User: The target is the pyrroloquinoline quinone biosynthesis peptide chaperone PqqD.

Target sequence: MHAPRVRTVITPESRPRLGAHVRLQYDDLRGRWAVLAPEKVLWPDDISTDILKRCDGTASLYEIIAALIRDYNAPEDEIGPDVMAFLQQWSDQLLVRCEVEA

Starting nanobody, numbered sequentially along the chain: QVQLVESGGGLVQAGGSLRLSCAASRRTSSIKVMAWFRQAPGKEREFVAKIKLDDGSTTYGDSVKGRFTISRDKGKNTVYLQMDSLKPEDTAVYYCAASKFGGRDFESSVGAYWGQGTQVTVSS

Predicted starting complex, target first:
């Protein structure tokens, strides 16, 4: 038996960044942004790509969500939880990471 | 968030028909696209059909075009998949999906939500 690892919980104060071996790269052949990870390639849509571009380790979820509300005219009370769920799922897959708060 | 509940799956003979339903939770009216996917054992999830809830426009996967029809209950967050001329190859778990922001890549898109799936088995 082995102990389960401790999961990183995404919060509004989190400052996410792409995982160590994860790259966001424009695929010229397909005309789309791709996420390159060790075991797979993902093809995020435009808004999801925008979120991932903002995951630079310096922007908080508060800031990312505020930008999306402005850019996509999305309902504030829905887009916040949607972004948090998205980044939590990606963090669980080790595609996104966050610094631990001191 | 959005909860999706599929129903209507079951066992049917080849050449037969089934109608799947998917109801989205009433807590949001901002869903823009609803879709069906399916996954057969040992295969990757396959796109089946989608419908844009604003204008009713539809798109189908090549393997089901002409046999399946996606439709919606206007004014509600409910979609249907009418499956006609069913083949054993259509045997799969069928998943309902919803997108709040209109993204097309439900597997890697923010605001995408999935149901638990309903089994469809087509016997020869």
């Amino acid at each position: 038996m082995h102990a389960p690892r401790v999961r990183t919980v995404i919060t509004p104060e989190s400052r996410p960044r792409l995982g160590a071996h994860v790259r966001l790269q424009y695929d010229d052949l397909r005309g789309r942004w791709a996420v390159l990870a060790p075991e797979k390639v993902l093809w995020p849509d435009d808004i999801s790509t925008d979120i991932l571009k903002r995951c630079d380790g310096t922007a908080s979820l508060y800031e990312i969500i505020a930008a999306l509300i402005r850019d996509y005219n999305a309902p504030e009370d829905e887009i916040g939880p949607d972004v948090m769920a998205f980044l939590q799922q990606w963090s669980d897959q080790l595609l996104v990471r966050c610094e631990v708060e001191a | 968030q959005v909860q999706l509940v599929e129903s209507g799956g079951g066992l049917v003979q080849a050449g037969g028909s089934l109608r799947l339903s998917c109801a989205a939770s009433r807590r949001t009216s901002s869903i823009k696209v609803m879709a069906w996917f399916r996954q057969a054992p040992g295969k990757e999830r396959e796109f089946v059909a989608k419908i844009k809830l604003d204008d009713g426009s539809t798109t189908y996967g090549d393997s089901v075009k002409g046999r399946f029809t996606i439709s919606r209950d206007k004014g509600k967050n409910t979609v249907y998949l009418q499956m006609d001329s069913l083949k054993p190859e259509d045997t799969a778990v069928y998943y309902c999906a919803a997108s709040k922001f209109g993204g097309r890549d439900f597997e890697s898109s923010v605001g995408a939500y999935w149901g638990q799936g309903t089994q469809v088995t087509v016997s020869s």

Advisor: All structures and outcomes described here are computed predictions that no measurement has verified.

User: Is the S108A variant a stronger or weaker binder than the starting design?

Advisor: Much stronger, by prediction, and it becomes the working design. In the binder's CDR3 loop, S108 rests against target L42 and hydrogen-bonds to the backbone of target W43. Alanine gives up that bond but touches both L42 and P44, while binder D105 takes over the bond and packs against W43. A small nonpolar side chain seems to suit this patch.

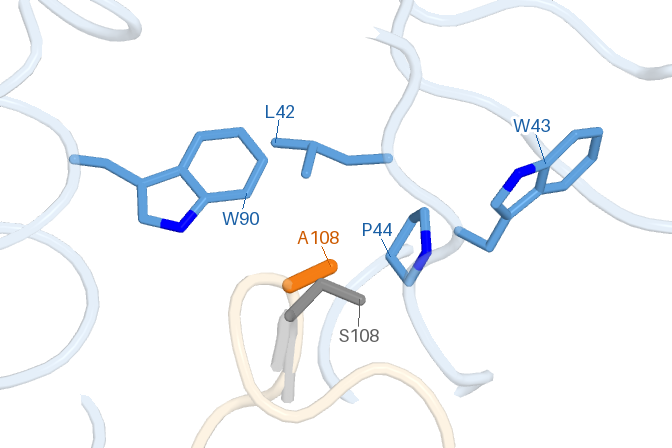
S108A, with the old side chain gray, the new one orange and target L42, W43, P44 and W90 blue. In every panel, a dashed line is a polar contact in that particular model; some don't hold up in repeat predictions, and the text doesn't count them.

User: If the binder carried R104D, would its binding get stronger?

Advisor: Yes, it is predicted to get stronger, and R104D is kept. R104 in CDR3 has no stable target contact, whereas aspartate forms a salt bridge with target R32. Reversing the charge probably turns a like-charged neighbour into a partner.

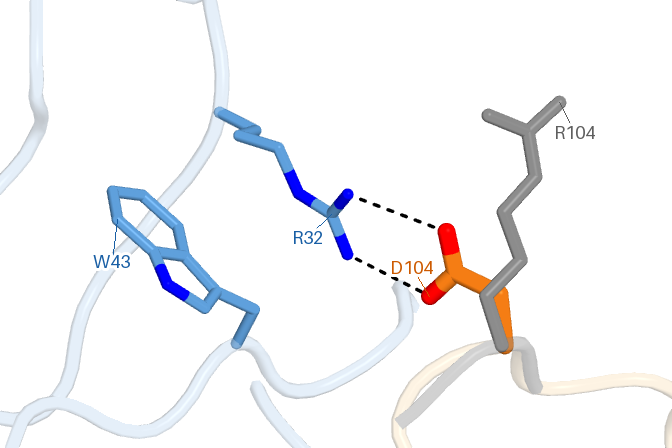
R104D beside target R32 and W43.

User: Is K100F+D105E+E107D neutral as far as binding goes?

Advisor: No, it is predicted to be very detrimental. In the working design's CDR3, K100 forms salt bridges with target E78 and D82, D105 holds target W43, and E107 pairs with target K40. The variant cannot be placed reliably on the target, so its contacts cannot tell us which replacement does the harm.

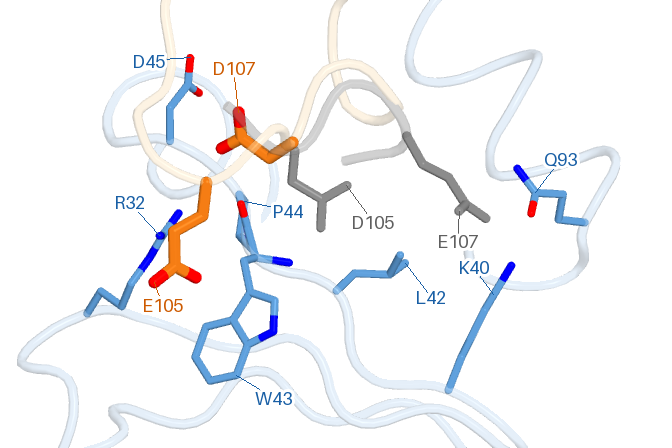
E107D and D105E laid onto the earlier pose, near target R32, K40, L42 and W43.

User: What happens to binding with K100Y+E107D+A112V?

Advisor: Predicted binding improves, and all three CDR3 replacements join the working design. Y100 abandons the lysine's salt bridges with target E78 and D82, but binder R27 in CDR1 picks them up. D107 keeps a backbone hydrogen bond to target W90 while letting go of K40 and L42, and V112 grazes target Q89, where alanine has no steady contact. The handover to R27 may explain the gain, though no single replacement can be credited.

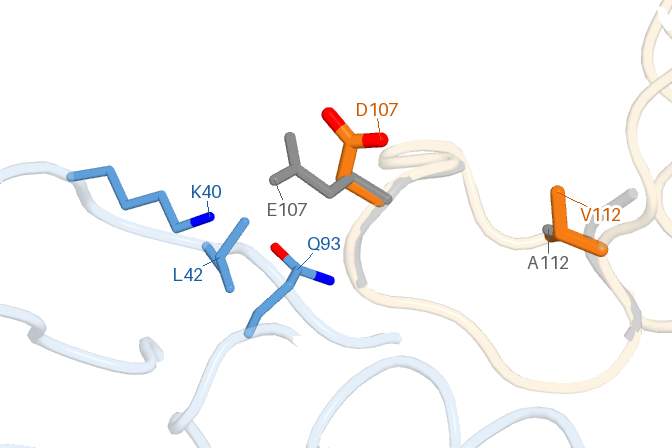
E107D and A112V with target K40, L42 and Q93.

User: Could you say whether S29R+S109R+V110I is favourable for binding?

Advisor: It is computed to be highly unfavourable. Beforehand, S29 in CDR1 hydrogen-bonds to target E78. In CDR3, S109 brushes target D45, S48 and F86, and V110 nestles among target I47, I51, D82, V83 and F86. Larger side chains may crowd these sites, but with no dependable pose for the variant, the cause stays open.

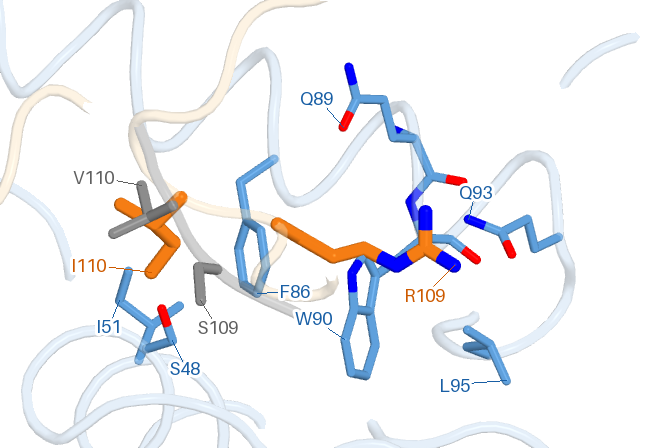
V110I and S109R laid onto the earlier pose, near target S48, I51, F86 and W90.

User: Is the S109G variant stronger or weaker than the working design?

Advisor: Far weaker, as modelled. Serine's light contacts hardly explain such a loss, and the glycine variant has no trustworthy pose. One possibility is that glycine makes CDR3 too flexible to hold its binding shape.

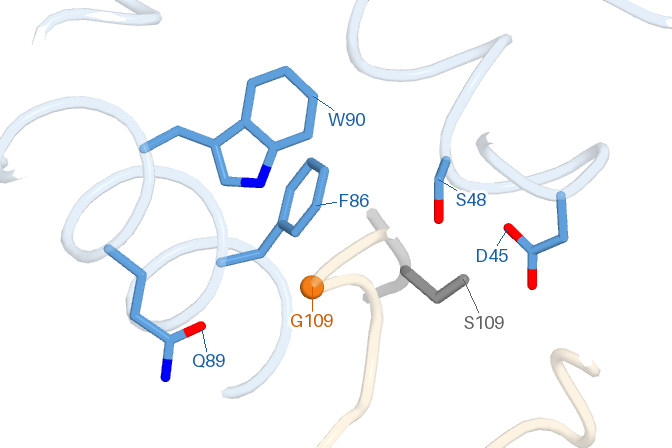
S109G laid onto the earlier pose, near target D45, S48 and F86.

User: If the binder carried D105I, would it bind more strongly?

Advisor: No, binding is expected to weaken sharply. Isoleucine's side chain cannot make aspartate's hydrogen bond to the backbone of target W43, and it lies against target I47 instead. The binder shifts, bringing its S30 and Y100 against target P75, while its R27 loses target E78 and D82. The new contacts apparently cannot make up for the polar ones lost.

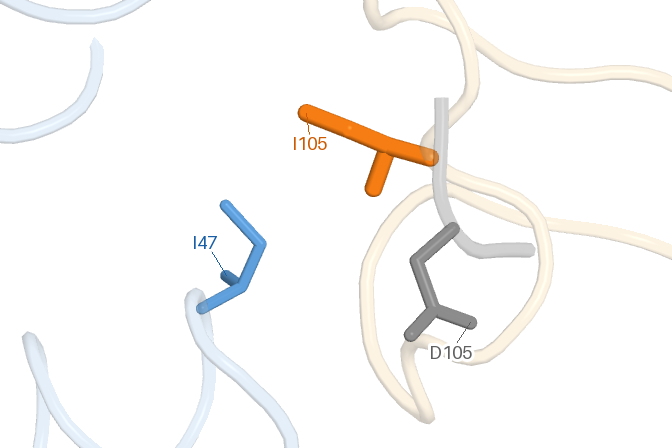
D105I and target I47, with the old binder laid onto the new pose.

User: Is S109I a neutral change?

Advisor: No, it is strongly detrimental in the prediction. Isoleucine leaves serine's neighbours, target D45, S48 and F86, and meets target K40 and Q93 instead. That suggests the original site does not accommodate it.

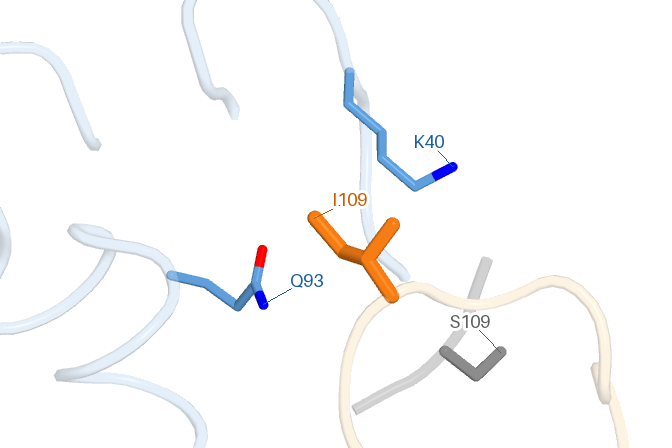
S109I and target K40 and Q93, with the old binder laid onto the new pose.

User: What happens if we go with D105N?

Advisor: Modelled binding gets much weaker. Asparagine sits against target D45 and no longer holds W43. Binder D104 also loses its salt bridge with target R32, and binder A108 comes away from target L42 and W43. Since asparagine is nearly aspartate's size, the charged carboxylate itself seems to matter.

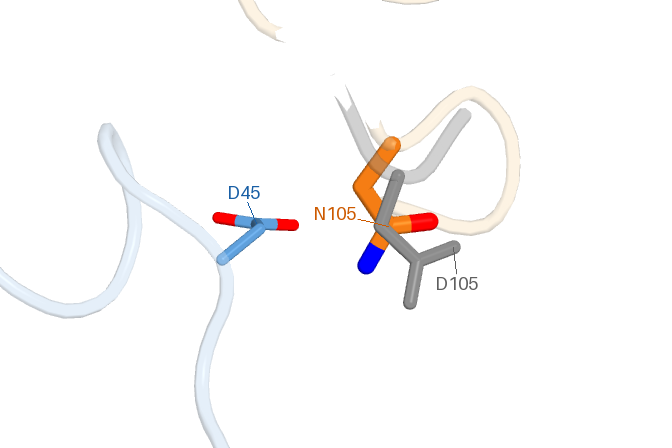
D105N and target D45, with the old binder laid onto the new pose.

User: Is S109F a favourable replacement?

Advisor: No, it is predicted to be very unfavourable. Phenylalanine packs against target F86, which serine only skims, but the binder moves and its R27 loses the salt bridges with target E78 and D82. Making room for the ring probably costs more than the packing returns.

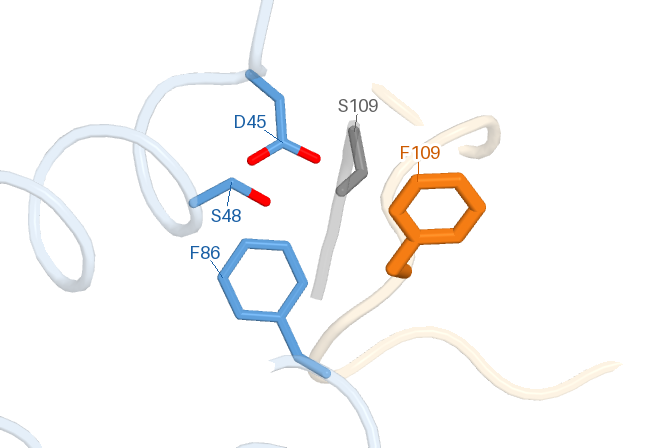
S109F beside target D45, S48 and F86.

User: Does the A108S variant bind more strongly or more weakly than the working design?

Advisor: More weakly, by prediction, so alanine stays. A108 touches target L42, W43 and P44, while serine keeps only L42. Binder V110 also trades its packing with target V83 for S48. This reversal supports the earlier inference that the patch prefers a methyl group to a polar side chain.

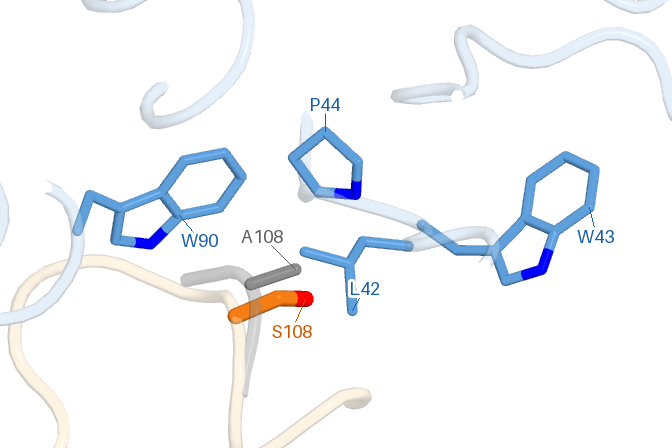
A108S beside target L42, W43, P44 and W90.

User: With V33I+G103P+D104Y, would binding get stronger?

Advisor: No, it is computed to weaken greatly. Position 33 in CDR1 has no steady target contact either way, and P103 in CDR3 grazes target D45 as glycine does. Y104 leans on target R32 without aspartate's salt bridge, and binder T28 and S29 lose their hydrogen bonds to target E78. The missing charge or proline's rigidity could be responsible, but this variant cannot separate them.

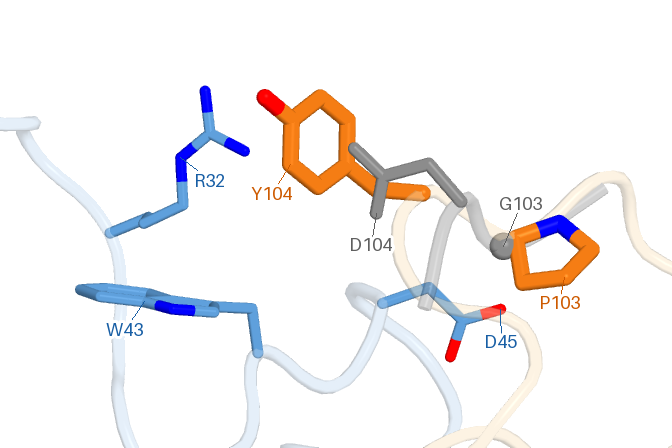
D104Y and G103P with target R32, W43 and D45.

User: Is A108I neutral for binding?

Advisor: No, the predicted loss is large. Isoleucine keeps alanine's contacts with target L42, W43 and P44 and adds W90. However, binder D104 loses target R32, and binder D105 loses target W43. The extra bulk seems to push the neighbouring stretch of CDR3 off its partners.

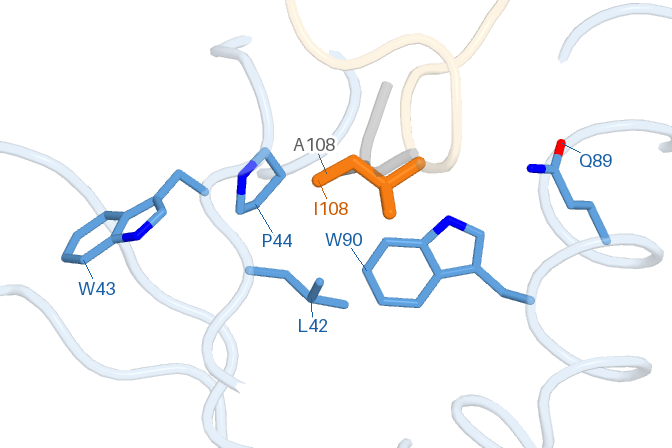
A108I among target L42, W43, P44, Q89 and W90.

User: What does D105L+A108V+S109N do to binding?

Advisor: Predicted binding falls steeply. V108 reaches target F86 and W90 and makes backbone hydrogen bonds with W43 and D45, and N109 rests on target D45. Yet L105 has no lasting contact in place of aspartate's hold on W43. The pose shifts, breaking binder R27's salt bridge with target D82 and the backbone bonds from binder T28 and S29 to target E78. These losses presumably outweigh the gains, though each replacement's share is unknown.

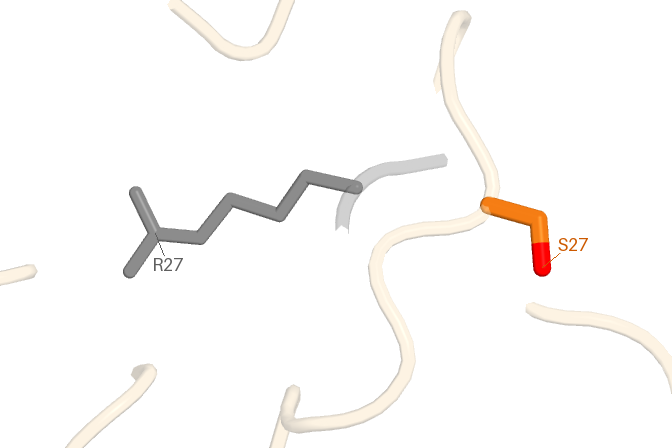
R27S, with the old binder laid onto the new pose.

User: Is R27S favourable for binding?

Advisor: No, it is modelled as highly unfavourable. R27 in CDR1 forms salt bridges with target E78 and D82, whereas serine makes no stable contact. Binder T28 and S29 also lose hydrogen bonds to E78. Arginine's reach and positive charge probably anchor this loop on the acidic patch.

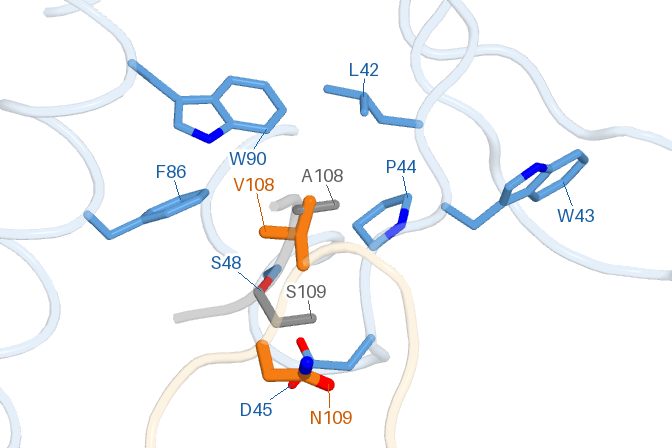
A108V and S109N with target L42, W43, P44, D45, F86 and W90.

User: Is the V33I variant stronger or weaker than the working design?

Advisor: Neither, as predicted binding is about on par, and V33 stays. Neither side chain steadily touches the target, and new contacts from binder F101 to target D82 and binder G103 to target D45 bring no clear benefit. This points to G103P, D104Y or both as the likely trouble in the earlier combination.

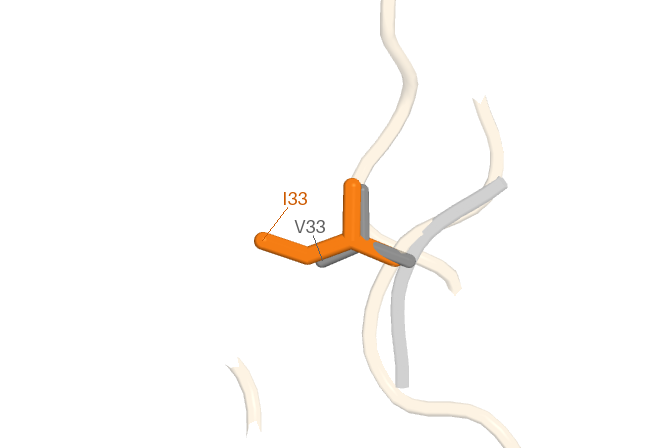
V33I, with no target residue close enough to be drawn.

User: Which design is best overall, and what does this target want from a binder?

Advisor: The best carries K100Y+R104D+E107D+S108A+A112V. It is predicted to bind far better than the starting design, with a confidently modelled interface.

Final sequence: QVQLVESGGGLVQAGGSLRLSCAASRRTSSIKVMAWFRQAPGKEREFVAKIKLDDGSTTYGDSVKGRFTISRDKGKNTVYLQMDSLKPEDTAVYYCAASYFGGDDFDASVGVYWGQGTQVTVSS

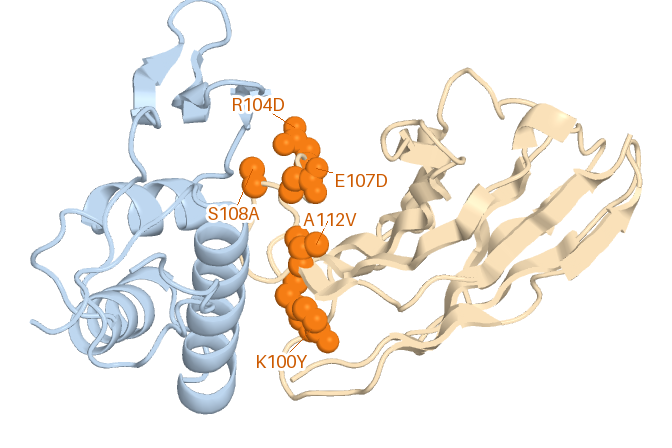
The whole final complex, with the target pale blue, the binder pale orange and side chains that differ from the start as orange spheres.

The predictions favour complementary charges: arginine at binder position 27 facing target E78 and D82, and aspartate at 104 facing target R32. Binder T28 and S29 add hydrogen bonds to E78, and binder Y113 to D82. At 105 they favour aspartate, bonded to the backbone of target W43, over even the similar asparagine.

For packing, they favour a small alanine at 108 against target L42, W43 and P44. Binder F101 rests on target I47, and binder V110 sits among target I47, I51, V83 and F86, although neither is varied alone. Position 109 does best as serine despite its faint contacts.

They argue against added bulk at 108 or 109, glycine at 109, and removing the charge at 27 or 105. Extra local packing tends to fare poorly when it displaces the salt bridges and hydrogen bonds elsewhere.